Client: The target is an anti-sigma factor antagonist: MDSIDGLSPTVRDSKDVPGSGLTIAADRTGGLVVLTVRGSIDILTVPQLADAVREAMSGVPAALIIDITAVDFLSSAGMAALVTAHENIAPTSRFGVVADGPATARPMRLVGLDETITIYSTVDEAAVEFAEERDDPYSA

The starting design is a 70-residue minibinder: SSSEEKKEIKRFLVPQTLFELLIHAKETGNKEKFLKRAIKIAKHFSKEDKEDYEKFLKLFIKIAKAIAED

This is the structural model for those sequences.
């Protein structure tokens, strides 16, 4: 992630945001959207995460998962962004976070986010649970 | 009024993130990676809100360099 502008002979990534330090890939399968997040979620990158959530929600999926198992730093600003994501998603869709380890799951538990946001250990675990709910996403 | 309170909260979050990165760098032992990240964040926000962050960022960078050397 040391990319420099015109001085790097190997940089052809004009489409990348080399200074951001966050990448997000979306995968849509059967009414489930999984956002796979890599890098650092902090005050510089929270807008990228918020935009990705907004885009993922445009189709109003049955469920949305944010997978942060490959995130190596989650700041307090990043945790606030996950709370905001929950508030924006929960009225219409199922929401969960996949997190494991000291960079992500531990800080979330320390602040009590697991009381509000379901934290799964793996995407497969979340996907199985959401598949059981797919037939009636609006059950009251 | 409410807008100014949100600006002040944001101004607090940048220094908080920088110190969280210092702690993270020490805890993981990956000082070069996370101190470099902290410096990048510090430089980004000093360009956008120089008046509010200049004094803090100078102190922060001094501390970050000391941690990187030892």
């Amino acid at each position: 992630m040391d990319s420099i502008d015109g001085l790097s002979p190997t940089v052809r990534d004009s489409k990348d945001v080399p200074g951001s330090g966050l990448t997000i890939a979306a995968d849509r399968t059967g009414g489930l959207v999984v956002l796979t997040v890599r890098g650092s979620i902090d005050i510089l990158t929270v807008p990228q995460l918020a935009d990705a959530v907004r885009e993922a929600m445009s189709g109003v999926p049955a469920a949305l998962i944010i997978d942060i198992t490959a995130v190596d730093f989650l700041s307090s600003a990043g945790m606030a962004a996950l709370v905001t994501a929950h508030e924006n998603i929960a009225p219409t869709s199922r929401f969960g976070v996949v997190a494991d380890g000291p960079a992500t799951a531990r800080p979330m538990r320390l602040v009590g986010l697991d009381e509000t946001i379901t934290i799964y250990s793996t995407v497969d675990e979340a996907a199985v649970e959401f598949a059981e709910e797919r037939d009636d996403p609006y059950s009251a | 009024s409410s807008s100014e309170e949100k600006k002040e909260i944001k101004r607090f979050l940048v220094p908080q993130t920088l110190f969280e990165l210092l702690i993270h760098a020490k805890e993981t032992g990956n000082k070069e990676k996370f101190l470099k990240r902290a410096i990048k964040i510090a430089k980004h926000f000093s360009k956008e809100d120089k008046e509010d962050y200049e004094k803090f960022l100078k102190l922060f960078i001094k501390i970050a360099k000391a941690i990187a050397e030892d």

Where do they meet?

Consultant: The site is mostly target loops, including Gly19 to Gly21, Asp42 to Leu44, Asp72 and Phe73, with Ser76 in a helix alongside. The binder covers this mix of acidic, polar and hydrophobic groups with its first two helices. Every binding verdict here, like every structure, is computed rather than measured. Each trial is compared with the parent, the best design so far.

Client: Would the replacements D52L and K62E likely compromise the binder's hold on the target?

Consultant: Unlikely; the hold would probably tighten, and both carry forward. These helix 3 positions make no lasting contact with the target before or after, so the contacts don't explain the gain.

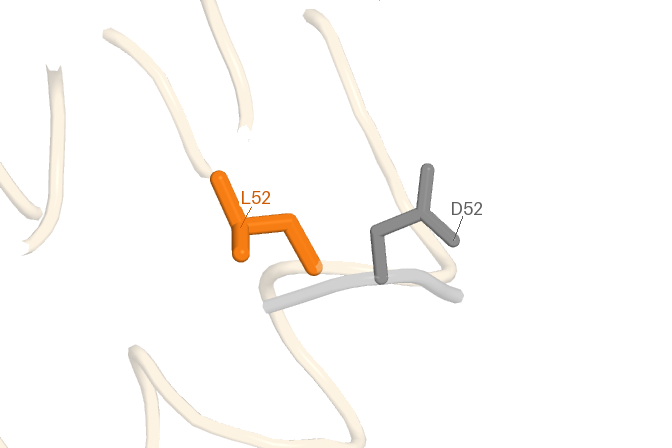
D52L has no target residue near enough to draw; close-ups show old side chains in gray, new ones in orange and target residues in blue. Dashes in these pictures mark polar contacts in a single prediction; a bond that most other predictions lack is treated as absent in the text.

Client: Is E20Y with R37Q likely to be harmful to binding?

Consultant: Yes, likely very harmful. In the parent, helix 1's Glu20 rests against target Phe73 and hydrogen-bonds to the backbone and side chain of target Ser76. Helix 2's Arg37 forms a salt bridge with target Asp42 and a hydrogen bond to target Ser20's backbone. The variant has no reliable pose, perhaps because both charged anchors are gone.

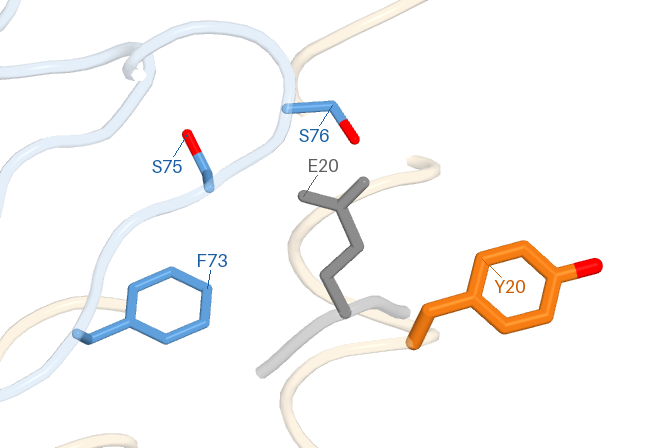
E20Y is laid onto the parent's pose beside target Phe73, Ser75 and Ser76.

Client: True or false: with E20R, the binder no longer binds as well as the parent.

Consultant: True, it is predicted to bind far less well. This replacement alone leaves its placement uncertain. Glutamate can accept hydrogen bonds from target Ser76's backbone NH and hydroxyl, whereas arginine, a longer, positively charged donor, presumably cannot.

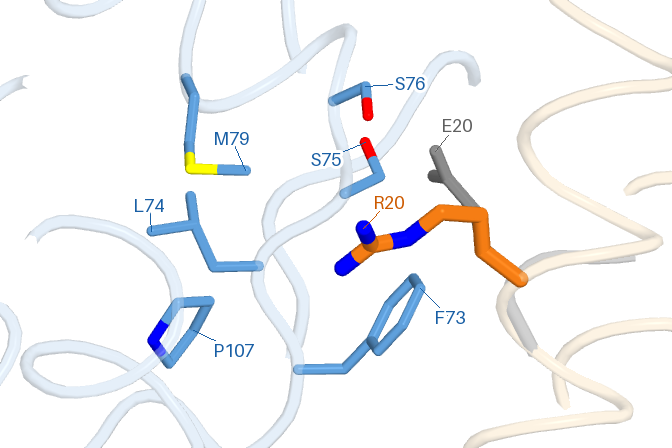
E20R is overlaid on the parent's pose near target Phe73, Ser76, Met79 and Pro107.

Client: Would a variant with E20D and K40R be preferred over the parent for engaging the target?

Consultant: No, the parent is expected to bind far better. No dependable pose emerges. Aspartate keeps the charge but may be too short to reach target Ser76. However, helix 2's Lys40, which hydrogen-bonds to target Gly19's backbone, changes too, so either replacement could be responsible.

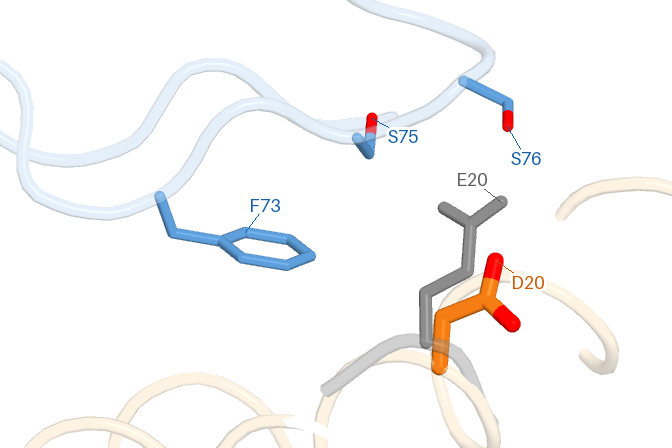
E20D is placed in the parent's pose with target Phe73, Ser75 and Ser76.

Client: Might you tell me if K6E with L35V makes this a weaker binder?

Consultant: Not weaker; predicted to be stronger, in fact, so both join the parent. Neither position 6 in helix 1 nor position 35 in helix 2 touches the target consistently in either design, which leaves the improvement unexplained.

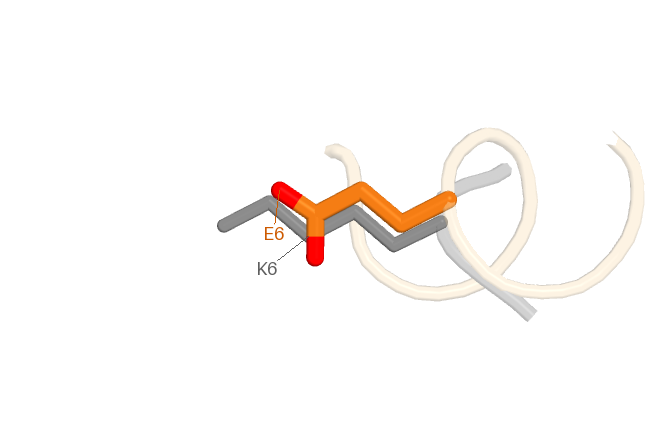
K6E appears with no target residue close enough to draw.

Client: Would R37E likely compromise the hold?

Consultant: Yes, likely compromising it severely. The parent's Arg37 pairs with target Asp42 and donates a hydrogen bond to target Ser20's backbone. Glutamate would bring a negative charge toward that aspartate, a plausible reason why the variant finds no convincing pose.

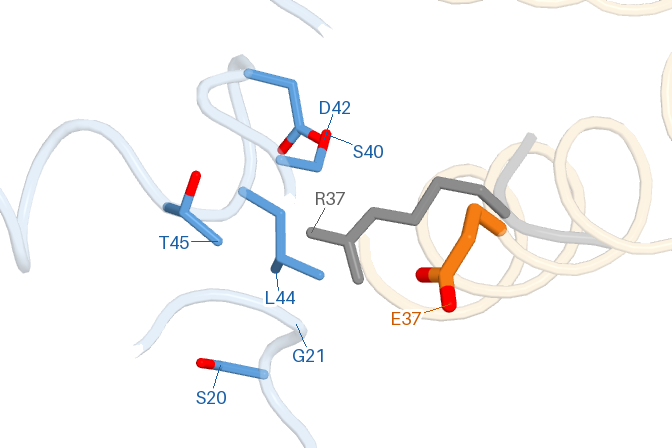
R37E is laid onto the parent's pose near target Ser20, Ser40, Asp42 and Leu44.

Client: Are F34Y and K40I together likely to harm binding?

Consultant: Yes, likely by a wide margin. In helix 2, Phe34's packing against target Asp72 gives way to a hydrogen bond from Tyr34 to that residue's backbone. Ile40 loses lysine's bond to target Gly19 and only grazes target Leu44, while binder His24 loses contact with target Ala103. The new bond apparently fails to offset these losses.

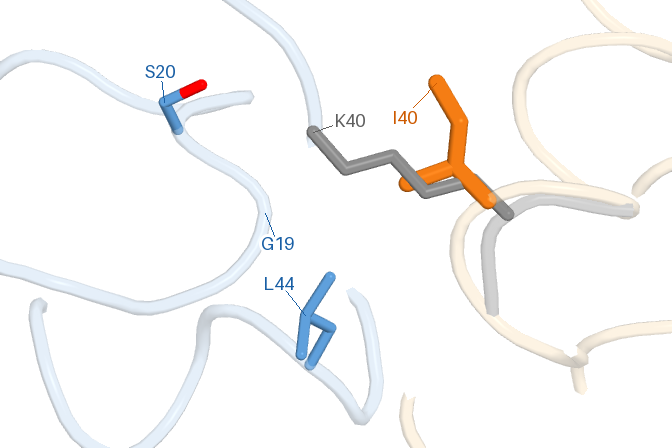
K40I is shown with target Gly19, Ser20 and Leu44.

Client: True or false: with L21M and F45Y, the binder no longer matches the parent's binding.

Consultant: True, modelled binding is much poorer. In helix 1, Met21 keeps leucine's contact with target Phe73 and adds target Asp42. In helix 2, Tyr45 still leans on target Ile43 and gains a hydrogen bond to its backbone. Binder Glu20, though, stops touching Phe73. That may contribute, but the contacts don't fully explain so large a drop.

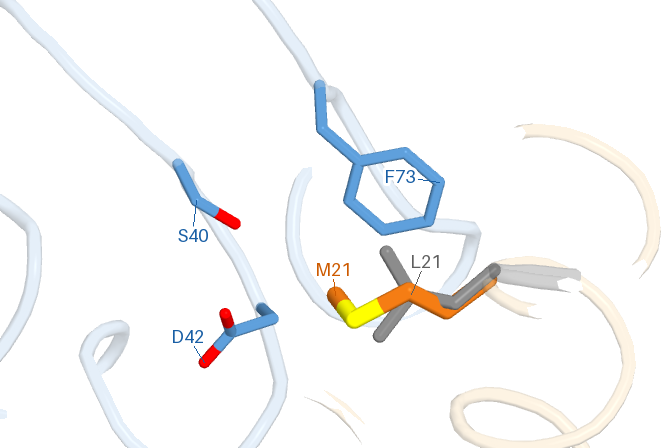
L21M is shown with target Ser40, Asp42 and Phe73.

Client: Would the variant with V14P and F34M be preferred over the parent?

Consultant: No, the predictions strongly favor the parent. There, binder Val14 touches target Ile43 and binder Phe34 touches target Asp72; the variant cannot be placed reliably. Proline lacks a backbone NH and may distort helix 1, though this trial doesn't separate its effect from methionine's.

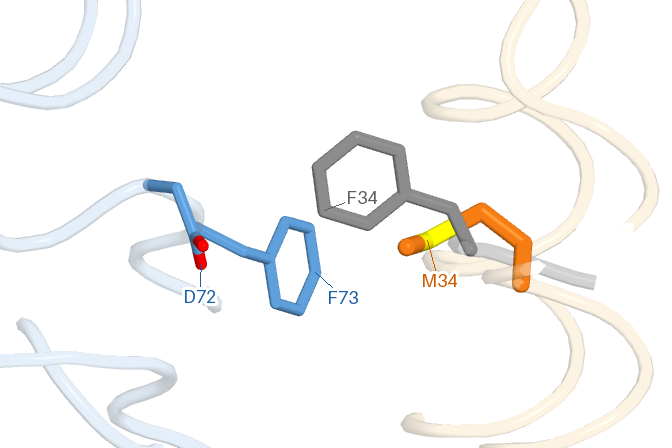
F34M is overlaid on the parent's pose beside target Asp72 and Phe73.

Client: I wonder whether L21E makes this a weaker binder.

Consultant: Yes, a much weaker one, as computed. Binder Leu21 lies against the ring of target Phe73, and with glutamate no clear pose remains. Burying a charge beside that hydrophobic ring, near target Asp42, is probably costly.

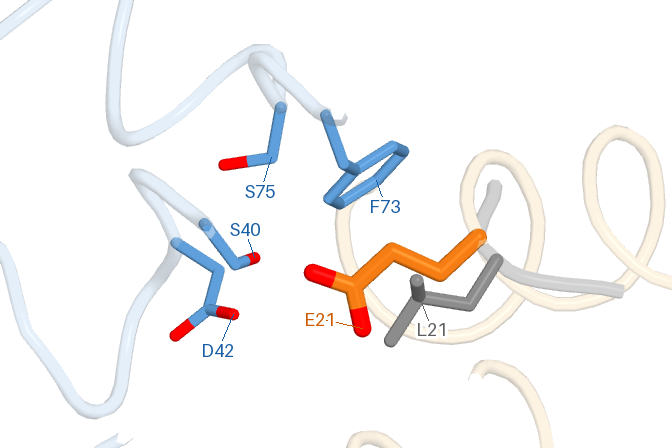
L21E is placed in the parent's pose among target Ser40, Asp42, Phe73 and Ser75.

Client: Would F34L with R37E likely compromise the hold?

Consultant: Yes, likely to a large degree. The binder adopts a different pose. Leu34 meets target Val83, Thr84 and Glu87 instead of Asp72. Glu37 gives up arginine's links to target Ser20 and Asp42, hydrogen-bonds to target Thr116 and sits against the target's like-charged Glu87. These contacts seem a poor substitute for the original ones.

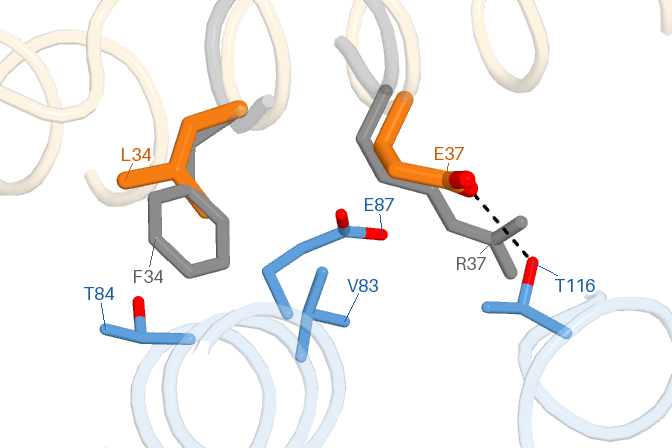
R37E and F34L are shown with the old binder laid onto the new pose, by target Val83, Thr84, Glu87 and Thr116.

Client: Is H24V with K33R likely to be harmful?

Consultant: Yes, likely very damaging. Helix 1's His24 hydrogen-bonds to target Asp72's backbone and touches target Phe73 and Ala103, while helix 2's Lys33 forms a salt bridge with Asp72. The variant's pose is unresolved. Arginine keeps the charge, whereas valine's side chain cannot hydrogen-bond, so I suspect H24V, although it isn't isolated.

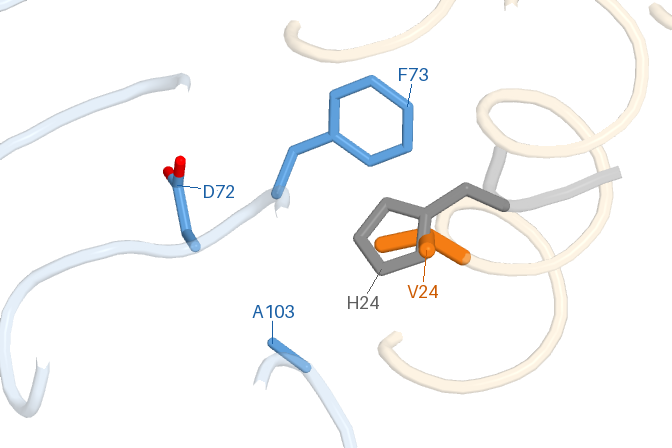
H24V is shown with target Asp72, Phe73 and Ala103.

Client: True or false: with I41A and F45K, the binder no longer binds as well as the parent.

Consultant: True, predicted binding falls sharply. From helix 2, Ile41 covers target Asp42 and Leu44, and Phe45 covers target Ile43. Shrinking one and charging the other probably strips away hydrophobic packing, and no trustworthy pose results.

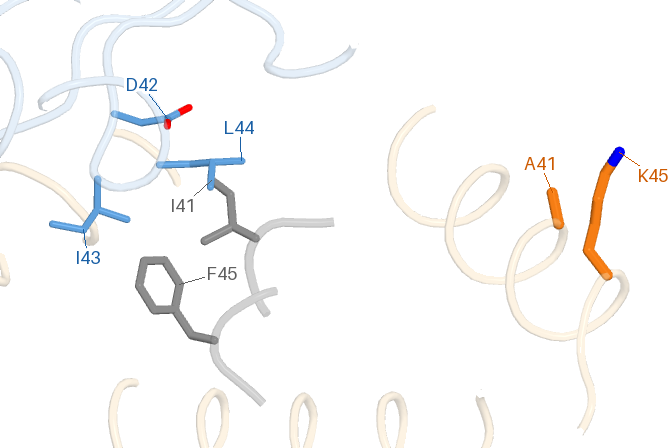
I41A and F45K are laid onto the parent's pose by target Asp42, Ile43 and Leu44.

Client: Would T17M with L21Y be preferred for engaging the target?

Consultant: No, the parent is modelled as binding far better. Its Thr17 and Leu21, a turn apart in helix 1, touch target Ile43 and Phe73 respectively. Two larger side chains may crowd this area, but without a settled pose for the variant, that is a guess.

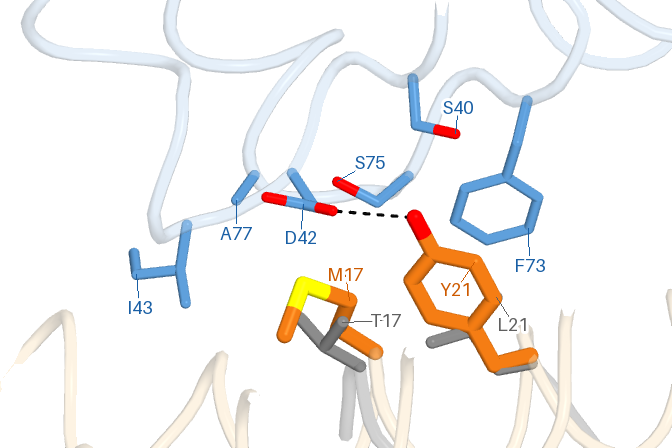
T17M and L21Y are shown near target Asp42, Ile43, Phe73 and Ser75.

Client: Could you tell me if L13F makes this a weaker binder?

Consultant: Not weaker, just about equivalent in the prediction, so the parent stays. In helix 1, Phe13 keeps leucine's contact with target Ile43 and also reaches target Ser76 and Ala77. There seems to be room for the ring, but little reward.

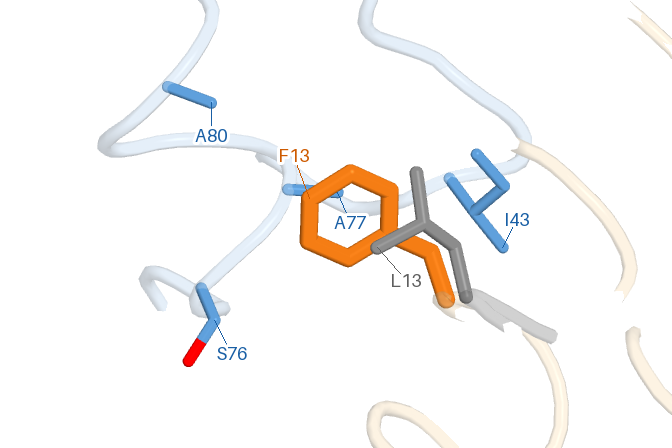
L13F is shown with target Ile43, Ser76, Ala77 and Ala80.

Client: Would K33Y with I41L likely compromise the hold?

Consultant: Yes, likely loosening it greatly. The variant has no well-defined placement. Tyrosine cannot reproduce binder Lys33's salt bridge to target Asp72, and leucine, branched differently from isoleucine, may fit less snugly against target Asp42 and Leu44. Either could matter.

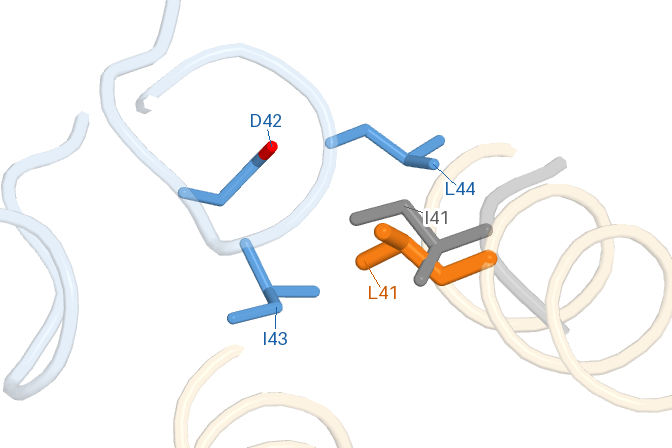
I41L is shown with target Asp42, Ile43 and Leu44.

Client: Is E20K with F34K likely to be harmful to binding?

Consultant: Yes, likely severely so. Lysine cannot accept the hydrogen bonds that binder Glu20 takes from target Ser76, and F34K removes the ring lying against target Asp72. No credible pose emerges, echoing the charge reversal in E20R, though both replacements may contribute.

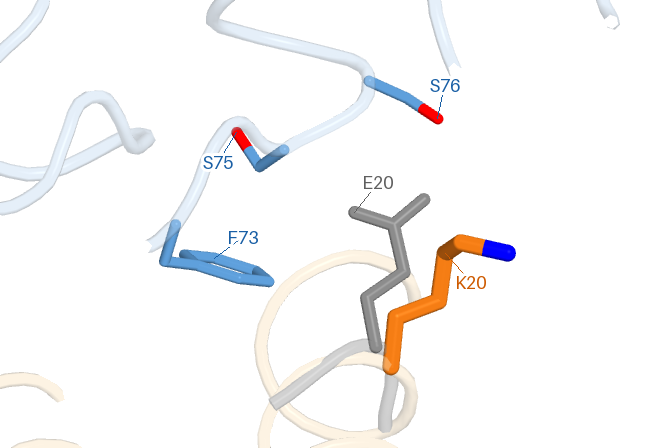
E20K is overlaid on the parent's pose beside target Phe73, Ser75 and Ser76.

Client: True or false: with T17D, the binder no longer binds as well as the parent.

Consultant: False; it is predicted to bind better now, and T17D is kept. Asp17 retains threonine's packing against target Ile43, adds a hydrogen bond to its backbone, and both touches and hydrogen-bonds to target Ser75. The carboxylate probably suits the donors on these two loops. Binder Gln16 also regains a hydrogen bond to target Ser76, present at the start but missing in the parent.

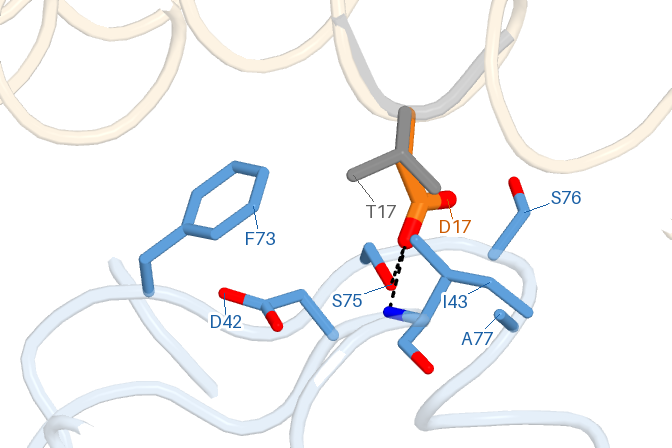
T17D is shown near target Asp42, Ile43, Ser75 and Ser76.

Client: Which design is best overall?

Consultant: The one carrying K6E, T17D, L35V, D52L and K62E, predicted to bind far better than the start, with a confidently modelled interface: SSSEEEKEIKRFLVPQDLFELLIHAKETGNKEKFVKRAIKIAKHFSKEDKELYEKFLKLFIEIAKAIAED

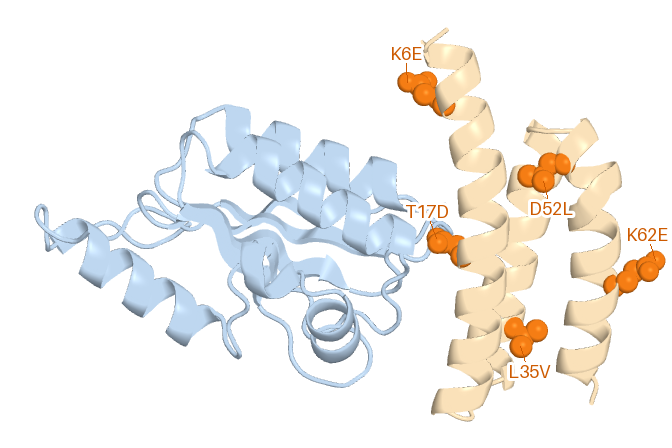
The final complex shows the target in pale blue, the binder in pale orange and the side chains that differ from the start as orange spheres.

Client: What does this target want from a binder?

Consultant: On helix 1, the predictions favor hydrogen-bond acceptors: Asp17 for the target's Ile43 backbone and Ser75, and Glu20 for its Ser76. Beside them, they favor hydrophobic Leu21 against target Phe73, while position 13 takes leucine or phenylalanine about equally. On helix 2, they favor positive Arg37 facing target Asp42.

Paired replacements give less direct support for keeping binder His24, Lys33 and Phe34 around target Asp72, Lys40 by target Gly19, and the hydrophobic Val14, Ile41 and Phe45 over target Ile43 and Leu44.

The clearest things to avoid are reversing the charge at binder position 20 or 37 and putting an acid at 21. Added contacts alone do not ensure better predicted binding, and an acid is favored only where the target appears to offer it suitable partners.